Student: The target is a putative pre-16S rRNA nuclease from Pseudomonadota: MNINKFKNKIIKNKPLLGIDFGEKRIGLALSDSLLMIASPYKIVYSVKEFDAEIQKLDLGGVIVGYPLQMNGEEGEIAKKARAFGDRIYTKFKLPIFLKDERLSSCAVERMMIEEFDLSREKRKKAIDKNAAAFILQGFLDQLSNIKE

The starting minibinder is: MEEEEREELKEFLYEIVKVLYRIIKSELSEEEKEDVEEELREALRGFLAKYFGIDDDITVKIGKLDGQYYIFIAVGEFIYYIAISKLLRKLEQ

Predicted structure:
């Protein structure tokens, strides 16, 4: 789904959910209802836990990180992330956008190096802690650049 | 009390808007950038401690990405960022 089609399908004035999918843990982030800022929300450790959390939330749509290989091919984790997004659409009837992760984190990582002066170890820890929020914020910025 | 808190919030937002306009209006030297970052850090620290009881370490950094200025705020282990032009549009509404 392209971003324009997704924008037309989201439920207005409701937050978006950002997802950093992993087989052992799923990172969650939420936006505000005005779609300005992404915040870390929770880490869940199973699909059952995820389902319980998403049922508590009044969402306008869902952004799933899409970890394509640099050559654009869909590796095993990217296939599973897409399948997880398809499952959410089928089960919860929420609009889903797969956010290509190849280039979206470069700006944030560059800032960590240049402005925060973080070591490689600290950068990895910060990325791991904030991954879902970075995915969602990158999408929110992309969305705001589409003038309607 | 609620009216006093609302007035303090307006003053805080006004000071933030002035600083953000200074960033956008000028090419900052590294020293000027560091001064602005410290000014924002102190304003945020005071506000978050007073109104939300948050005493985590706070770091503020200003960066320029693809022709836009961004503000990055670290509160403890969590990092937030937003384009300054986007933030200004919302604060001025």
């Amino acid at each position: 789904m392209n971003i324009n089609k997704f924008k037309n399908k989201i439920i207005k004035n409701k937050p978006l959910l950002g997802i950093d999918f992993g087989e052992k843990r799923i990172g969650l982030a939420l936006s505000d209802s005005l779609l300005m800022i992404a915040s870390p929300y929770k880490i869940v450790y199973s699909v059952k836990e995820f389902d319980a959390e998403i049922q508590k939330l009044d969402l306008g749509g869902v952004i799933v990180g899409y970890p394509l290989q640099m050559n654009g091919e869909e590796g095993e984790i990217a296939k599973k992330a897409r399948a997880f997004g398809d499952r959410i659409y089928t089960k919860f009837k929420l609009p889903i956008f797969l956010k290509d992760e190849r280039l979206s984190s470069c700006a944030v990582e560059r800032m960590m190096i240049e402005e925060f002066d973080l070591s490689r170890e600290k950068r990895k820890k910060a990325i791991d802690k904030n991954a879902a929020a970075f995915i969602l914020q990158g999408f929110l910025d992309q969305l705001s650049n589409i003038k309607e | 009390m609620e009216e006093e808190e609302r007035e303090e919030l307006k003053e805080f937002l006004y000071e933030i808007v002035k600083v953000l306009y200074r960033i956008i209006k000028s090419e900052l030297s590294e020293e000027e950038k560091e001064d602005v970052e410290e000014e924002l850090r102190e304003a945020l620290r005071g506000f978050l401690a007073k109104y939300f009881g948050i005493d985590d370490d706070i770091t503020v950094k200003i960066g320029k990405l693809d022709g836009q200025y961004y503000i990055f705020i670290a509160v403890g282990e969590f990092i937030y960022y937003i384009a300054i032009s986007k933030l200004l549009r919302k604060l001025e509404q």

Tutor: Every structure and change in binding here is predicted, not measured.

Student: The first mutant is F78P/Y81F. In the binder's third strand, Phe78 touches target Pro40 and Lys129, while Tyr81 touches Val108 and Gln137 and hydrogen-bonds to Gly138's backbone. Would binding get stronger?

Tutor: No, it is predicted to weaken, and no reliable pose emerges. Proline may distort the strand, and phenylalanine lacks tyrosine's hydroxyl; either could matter.

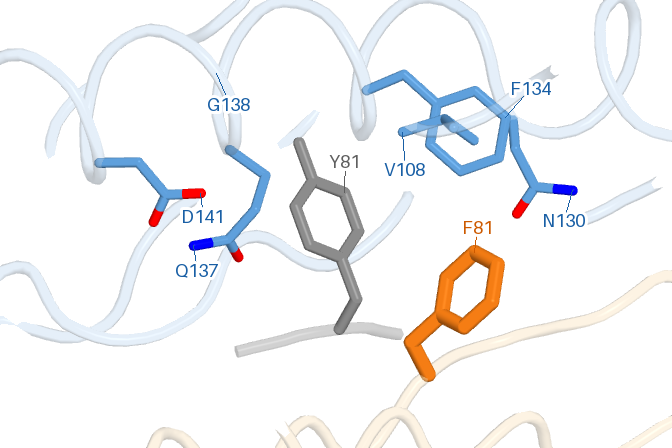
Y81F laid onto the earlier pose near Gln137 and Gly138, with the old side chain gray, the new orange and target residues blue. These views use one predicted model apiece and draw its polar contacts as dashes; some don't hold up in repeat predictions, and the text doesn't count them.

Student: In R6L/K61N, first-helix Arg6 has no steady contact, and first-strand Lys61 lies against target Glu115 and Phe116. Is that bad news for binding?

Tutor: No, the prediction is good news, and this becomes the baseline. Leu6 makes no steady contact either, but Asn61 hydrogen-bonds to Glu115's backbone. Binder Phe72, Ala74 and Ile79 gain packing on target Glu115, Phe116 and Met111, respectively. That closer fit may outweigh binder Lys33's lost salt bridge.

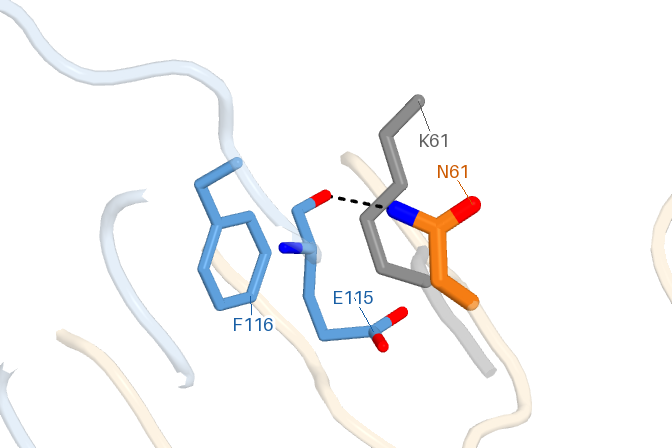
K61N beside target Glu115 and Phe116.

Student: With L13R/L65R, Leu13 grazes target Ile37, and first-strand Leu65 rests on Ala107. Does this undermine the baseline?

Tutor: No, it keeps pace in the predictions, so the baseline stays. Arg13 finds no steady partner. Arg65 forms salt bridges with target Glu114 and Glu115, perhaps offset by repulsion from Arg110 and binder Tyr70's lost hydrogen bond to Asp141.

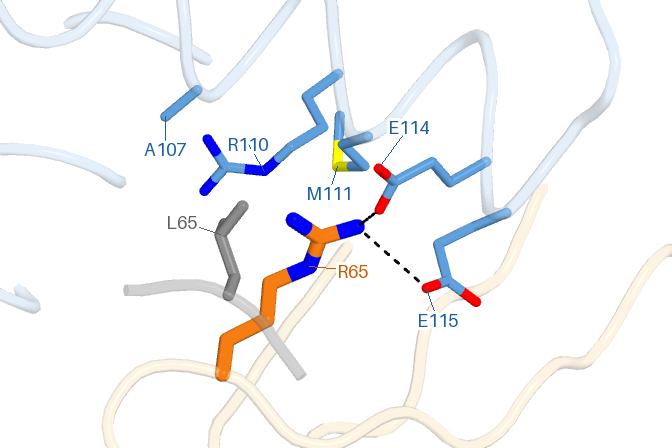
L65R near target Arg110, Glu114 and Glu115.

Student: L65V/K90E changes that same leucine and third-helix Lys90, which touches target Met36. Is recognition compromised?

Tutor: Yes, predicted recognition suffers, with no dependable pose. Shorter reach at 65 or reversed charge at 90 could be responsible.

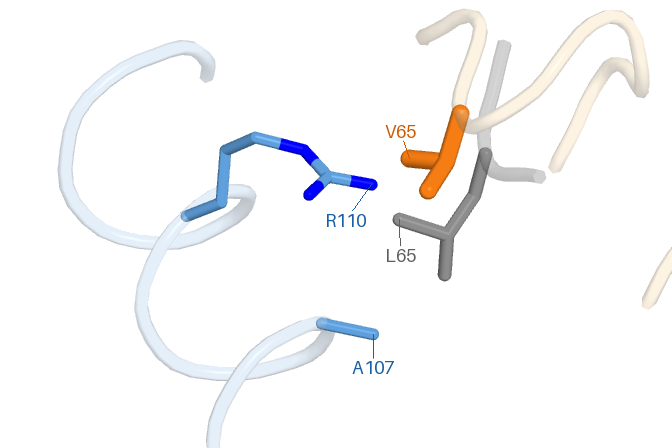
L65V beside target Ala107 and Arg110.

Student: F78N alone replaces the ring lying on target Pro40. Is that a stronger or weaker candidate?

Tutor: Much weaker, it seems, and the model settles on no convincing pose. A small polar amide probably cannot replace an aromatic face against proline.

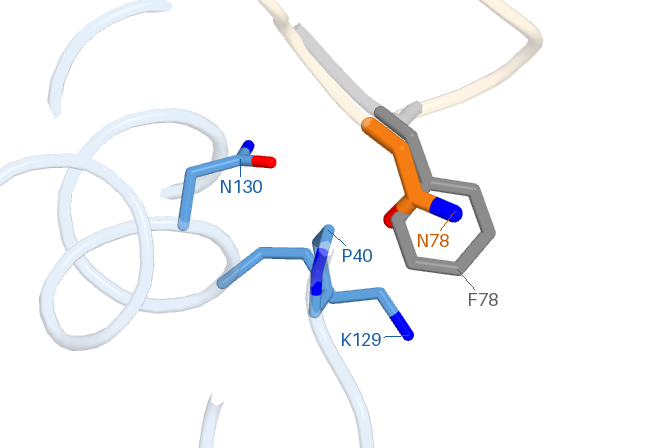
F78N beside target Pro40.

Student: Thr59, in the first strand, touches target Phe116, and Lys90 touches Met36. After T59V/K90S, how well does it bind?

Tutor: Probably about as well as before, so neither edit is kept. Val59 and Ser90 retain those contacts, suggesting that neither the threonine hydroxyl nor the lysine charge is essential.

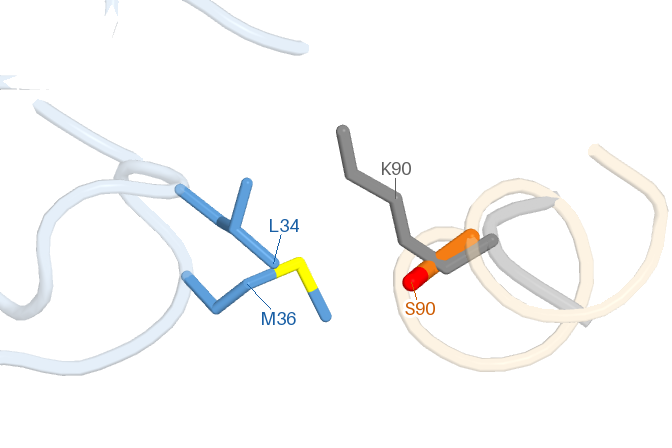
K90S beside target Leu34 and Met36.

Student: In L65K/R89Y, Leu65 leaves target Ala107, and third-helix Arg89 only brushes Ser144, Asn145 and Glu148. Would binding strengthen?

Tutor: No, it is expected to weaken instead. Lys65 hardly reaches Ala107, Tyr89 has no steady contact, and binder Ile79 and Tyr81 lose target Met111 and Phe134. The reduced hydrophobic packing may explain it.

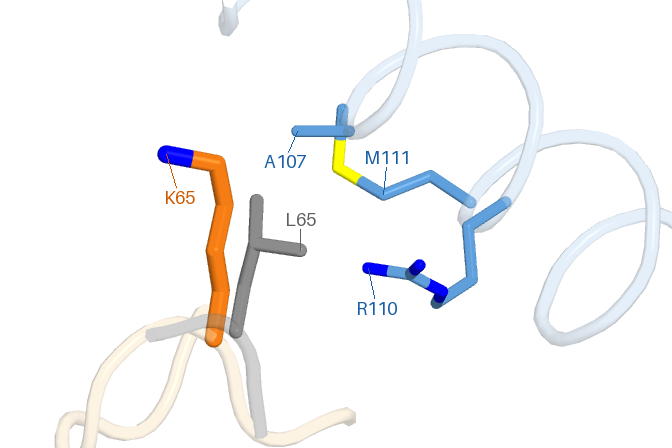
L65K near target Ala107 and Arg110.

Student: For Y70R/F78S, second-strand Tyr70 hydrogen-bonds to target Asp141, and Phe78 covers Pro40. Is this bad news?

Tutor: Yes, it is predicted to be. Arg70 scarcely meets Asp141 despite their opposite charges. Ser78 still touches Pro40, but presumably covers less of it.

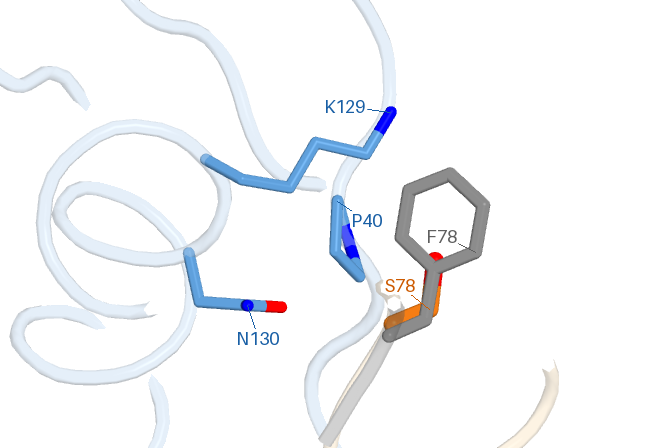
F78S beside target Pro40.

Student: E3F changes first-helix Glu3, which has no steady target contact. Does it undermine what the baseline does well?

Tutor: No, it builds on it with a large predicted gain, becoming the baseline. Phe3 lies against target Pro15, Asp32 and Ser33, while binder Leu6 and Glu7 also engage the Ser31 to Ser33 stretch. Swapping an acid for a ring near Asp32 probably lets this helix settle onto the target.

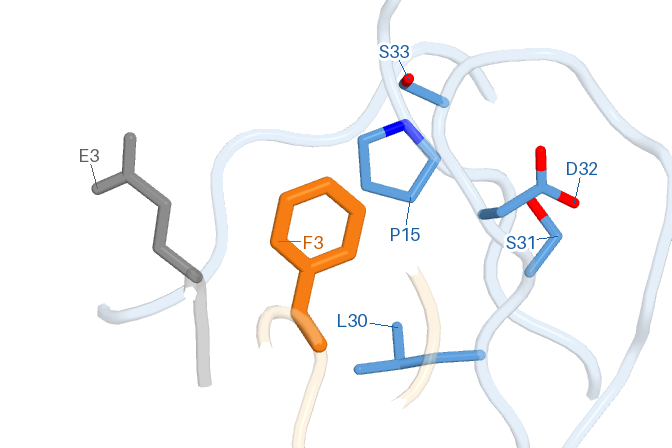
E3F, with the old binder laid onto the new pose, near target Pro15, Asp32 and Ser33.

Student: In E7D/T59S, Glu7 hydrogen-bonds to target Ser33 and lies against Asp32, and Thr59 touches Phe116. Does this compromise recognition?

Tutor: Yes, severely, in the predictions. Ser59 still meets Phe116, but Asp7 loses the Ser33 bonds while remaining near Asp32's negative charge, and binder Phe3 loses both residues. Aspartate may be too short to hold the helix there.

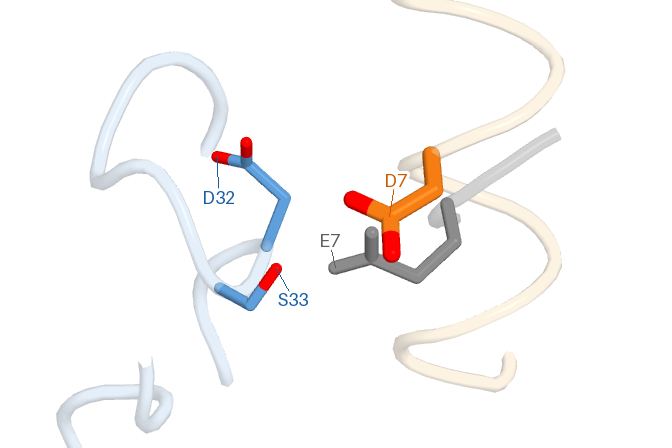
E7D beside target Asp32 and Ser33.

Student: R89V removes an arginine that just skims target Ser144. Stronger or weaker?

Tutor: Neither; it seems equivalent, and the baseline stays. Val89 makes no steady contact, so this peripheral position probably contributes little here.

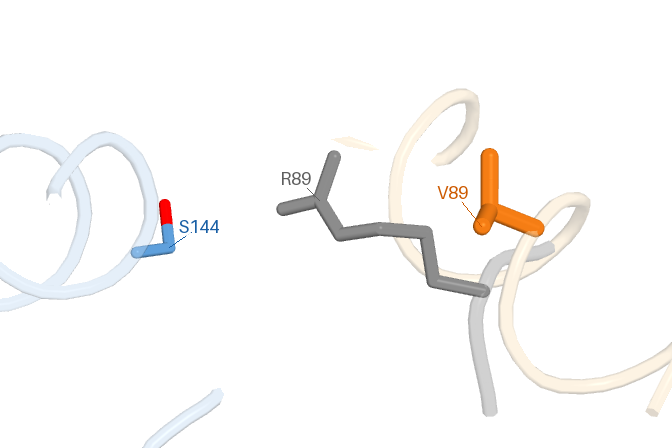
R89V near target Ser144.

Student: Leu6 now nestles among target Ser31, Asp32, Ile37 and Ser39, and loop residue Glu77 forms a salt bridge with Lys129. How is binding after L6Q/E77L?

Tutor: Probably far poorer than before. Gln6 hydrogen-bonds to Asp32's backbone and Ser39 but gives up leucine's packing. Leu77 touches Lys125 and Lys129 without the salt bridge. Either loss could outweigh the new contacts.

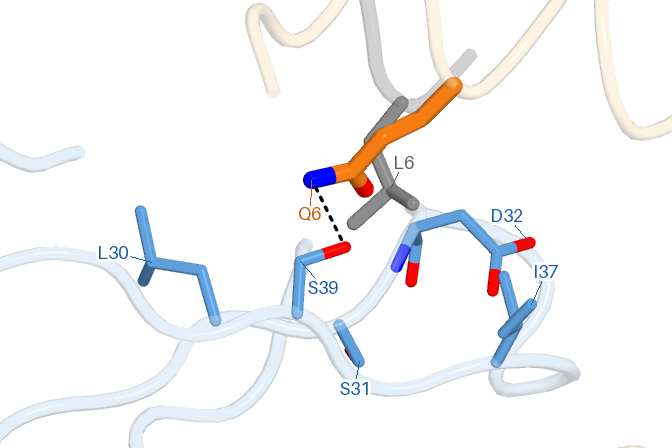
L6Q among target Ser31, Asp32, Ile37 and Ser39.

Student: In K10T/I82T, first-helix Lys10 touches target Asp32 and Leu34, and third-strand Ile82 touches Met36 and Ile37. Would binding get stronger?

Tutor: Yes, it is predicted to, making this the baseline. Thr10 hydrogen-bonds to Asp32 and touches Met36; Thr82 bonds to Met36's backbone and still meets Ile37. Threonine's mix of hydroxyl and methyl seems to suit this partly polar loop, though neither edit is isolated.

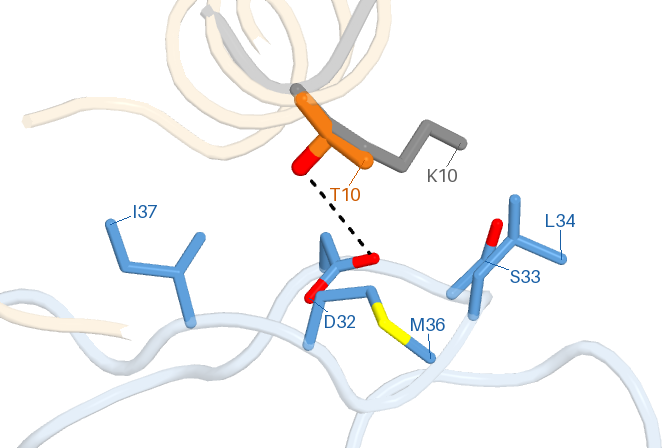
K10T near target Asp32, Leu34 and Met36.

Student: With L65T/R89F, Leu65 sits on target Ala107, and Arg89 now hydrogen-bonds to Ser144's backbone. Is that bad news?

Tutor: Yes, the modelled binding weakens. Thr65 only grazes Arg110, Phe89 has no steady partner, and binder Thr10 and Tyr70 lose their hydrogen bonds. Leucine's lost packing may contribute, but these local changes don't explain the effect at Thr10.

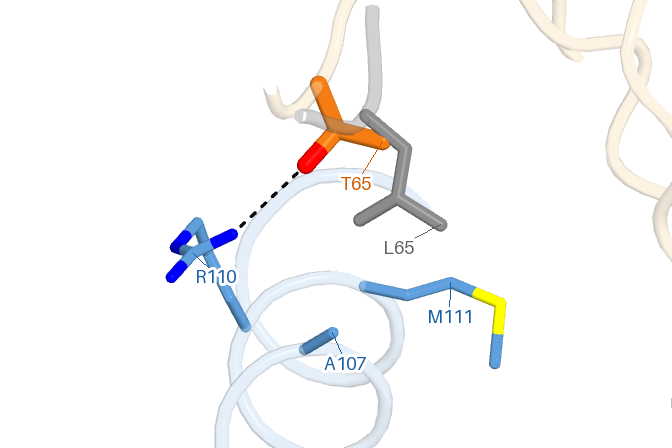
L65T near target Ala107 and Arg110.

Student: In L9F/F78N, first-helix Leu9 brushes target Ile37, and Phe78 rests on Pro40. Does this undermine the baseline?

Tutor: Yes, according to the prediction. Phe9 gains packing on Ile37 and Asn78 still touches Pro40, but binder Thr10 loses its bond to Asp32. Given the earlier F78N result, the missing ring is the likelier cause.

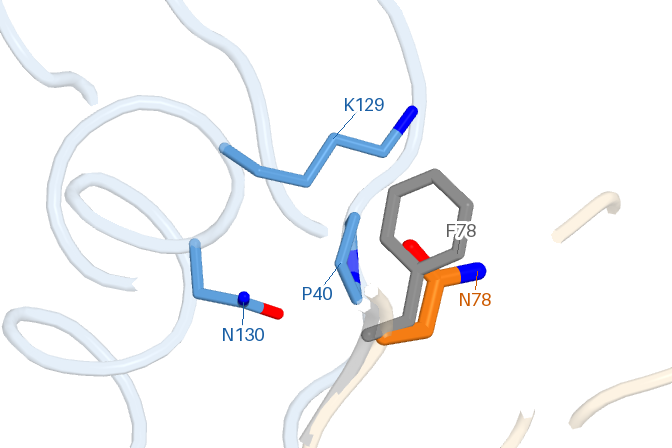
F78N near target Pro40 and Lys129.

Student: Which design is best overall?

Tutor: The one carrying E3F/R6L/K10T/K61N/I82T, predicted to bind far better than the start: MEFEELEELTEFLYEIVKVLYRIIKSELSEEEKEDVEEELREALRGFLAKYFGIDDDITVNIGKLDGQYYIFIAVGEFIYYTAISKLLRKLEQ

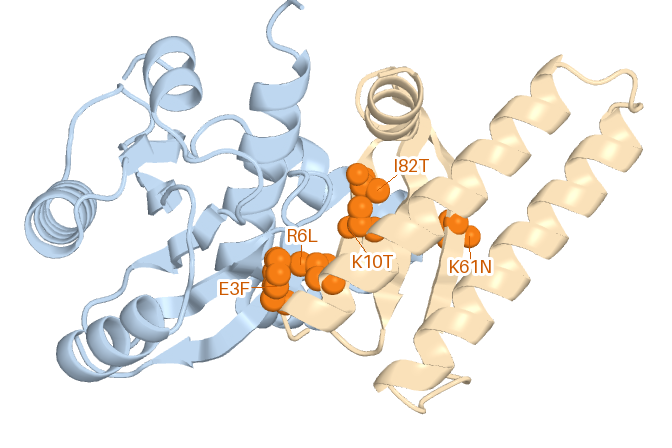
The final complex, target pale blue and binder pale orange, with changed side chains as orange spheres.

Student: What does this target want from a binder?

Tutor: The predictions favor covering two regions. Around target Ser31 to Pro40, they favor binder Phe3 and Leu6 for packing, glutamate's reach at 7, threonines at 10 and 82 for hydrogen bonds, and an aromatic ring at 78.

Across the target's helices, binder Phe72, Ile79 and Tyr81 supply hydrophobic cover around Met111, Phe116 and Phe134. Leu65 meets target Ala107, while Asn61 and Tyr70 hydrogen-bond to Glu115 and Asp141.

The predictions most clearly disfavor losing the ring at 78. From paired edits, they also caution against shortening Glu7 or Leu65, making position 6 polar, removing Glu77's charge, or putting aromatics at 89.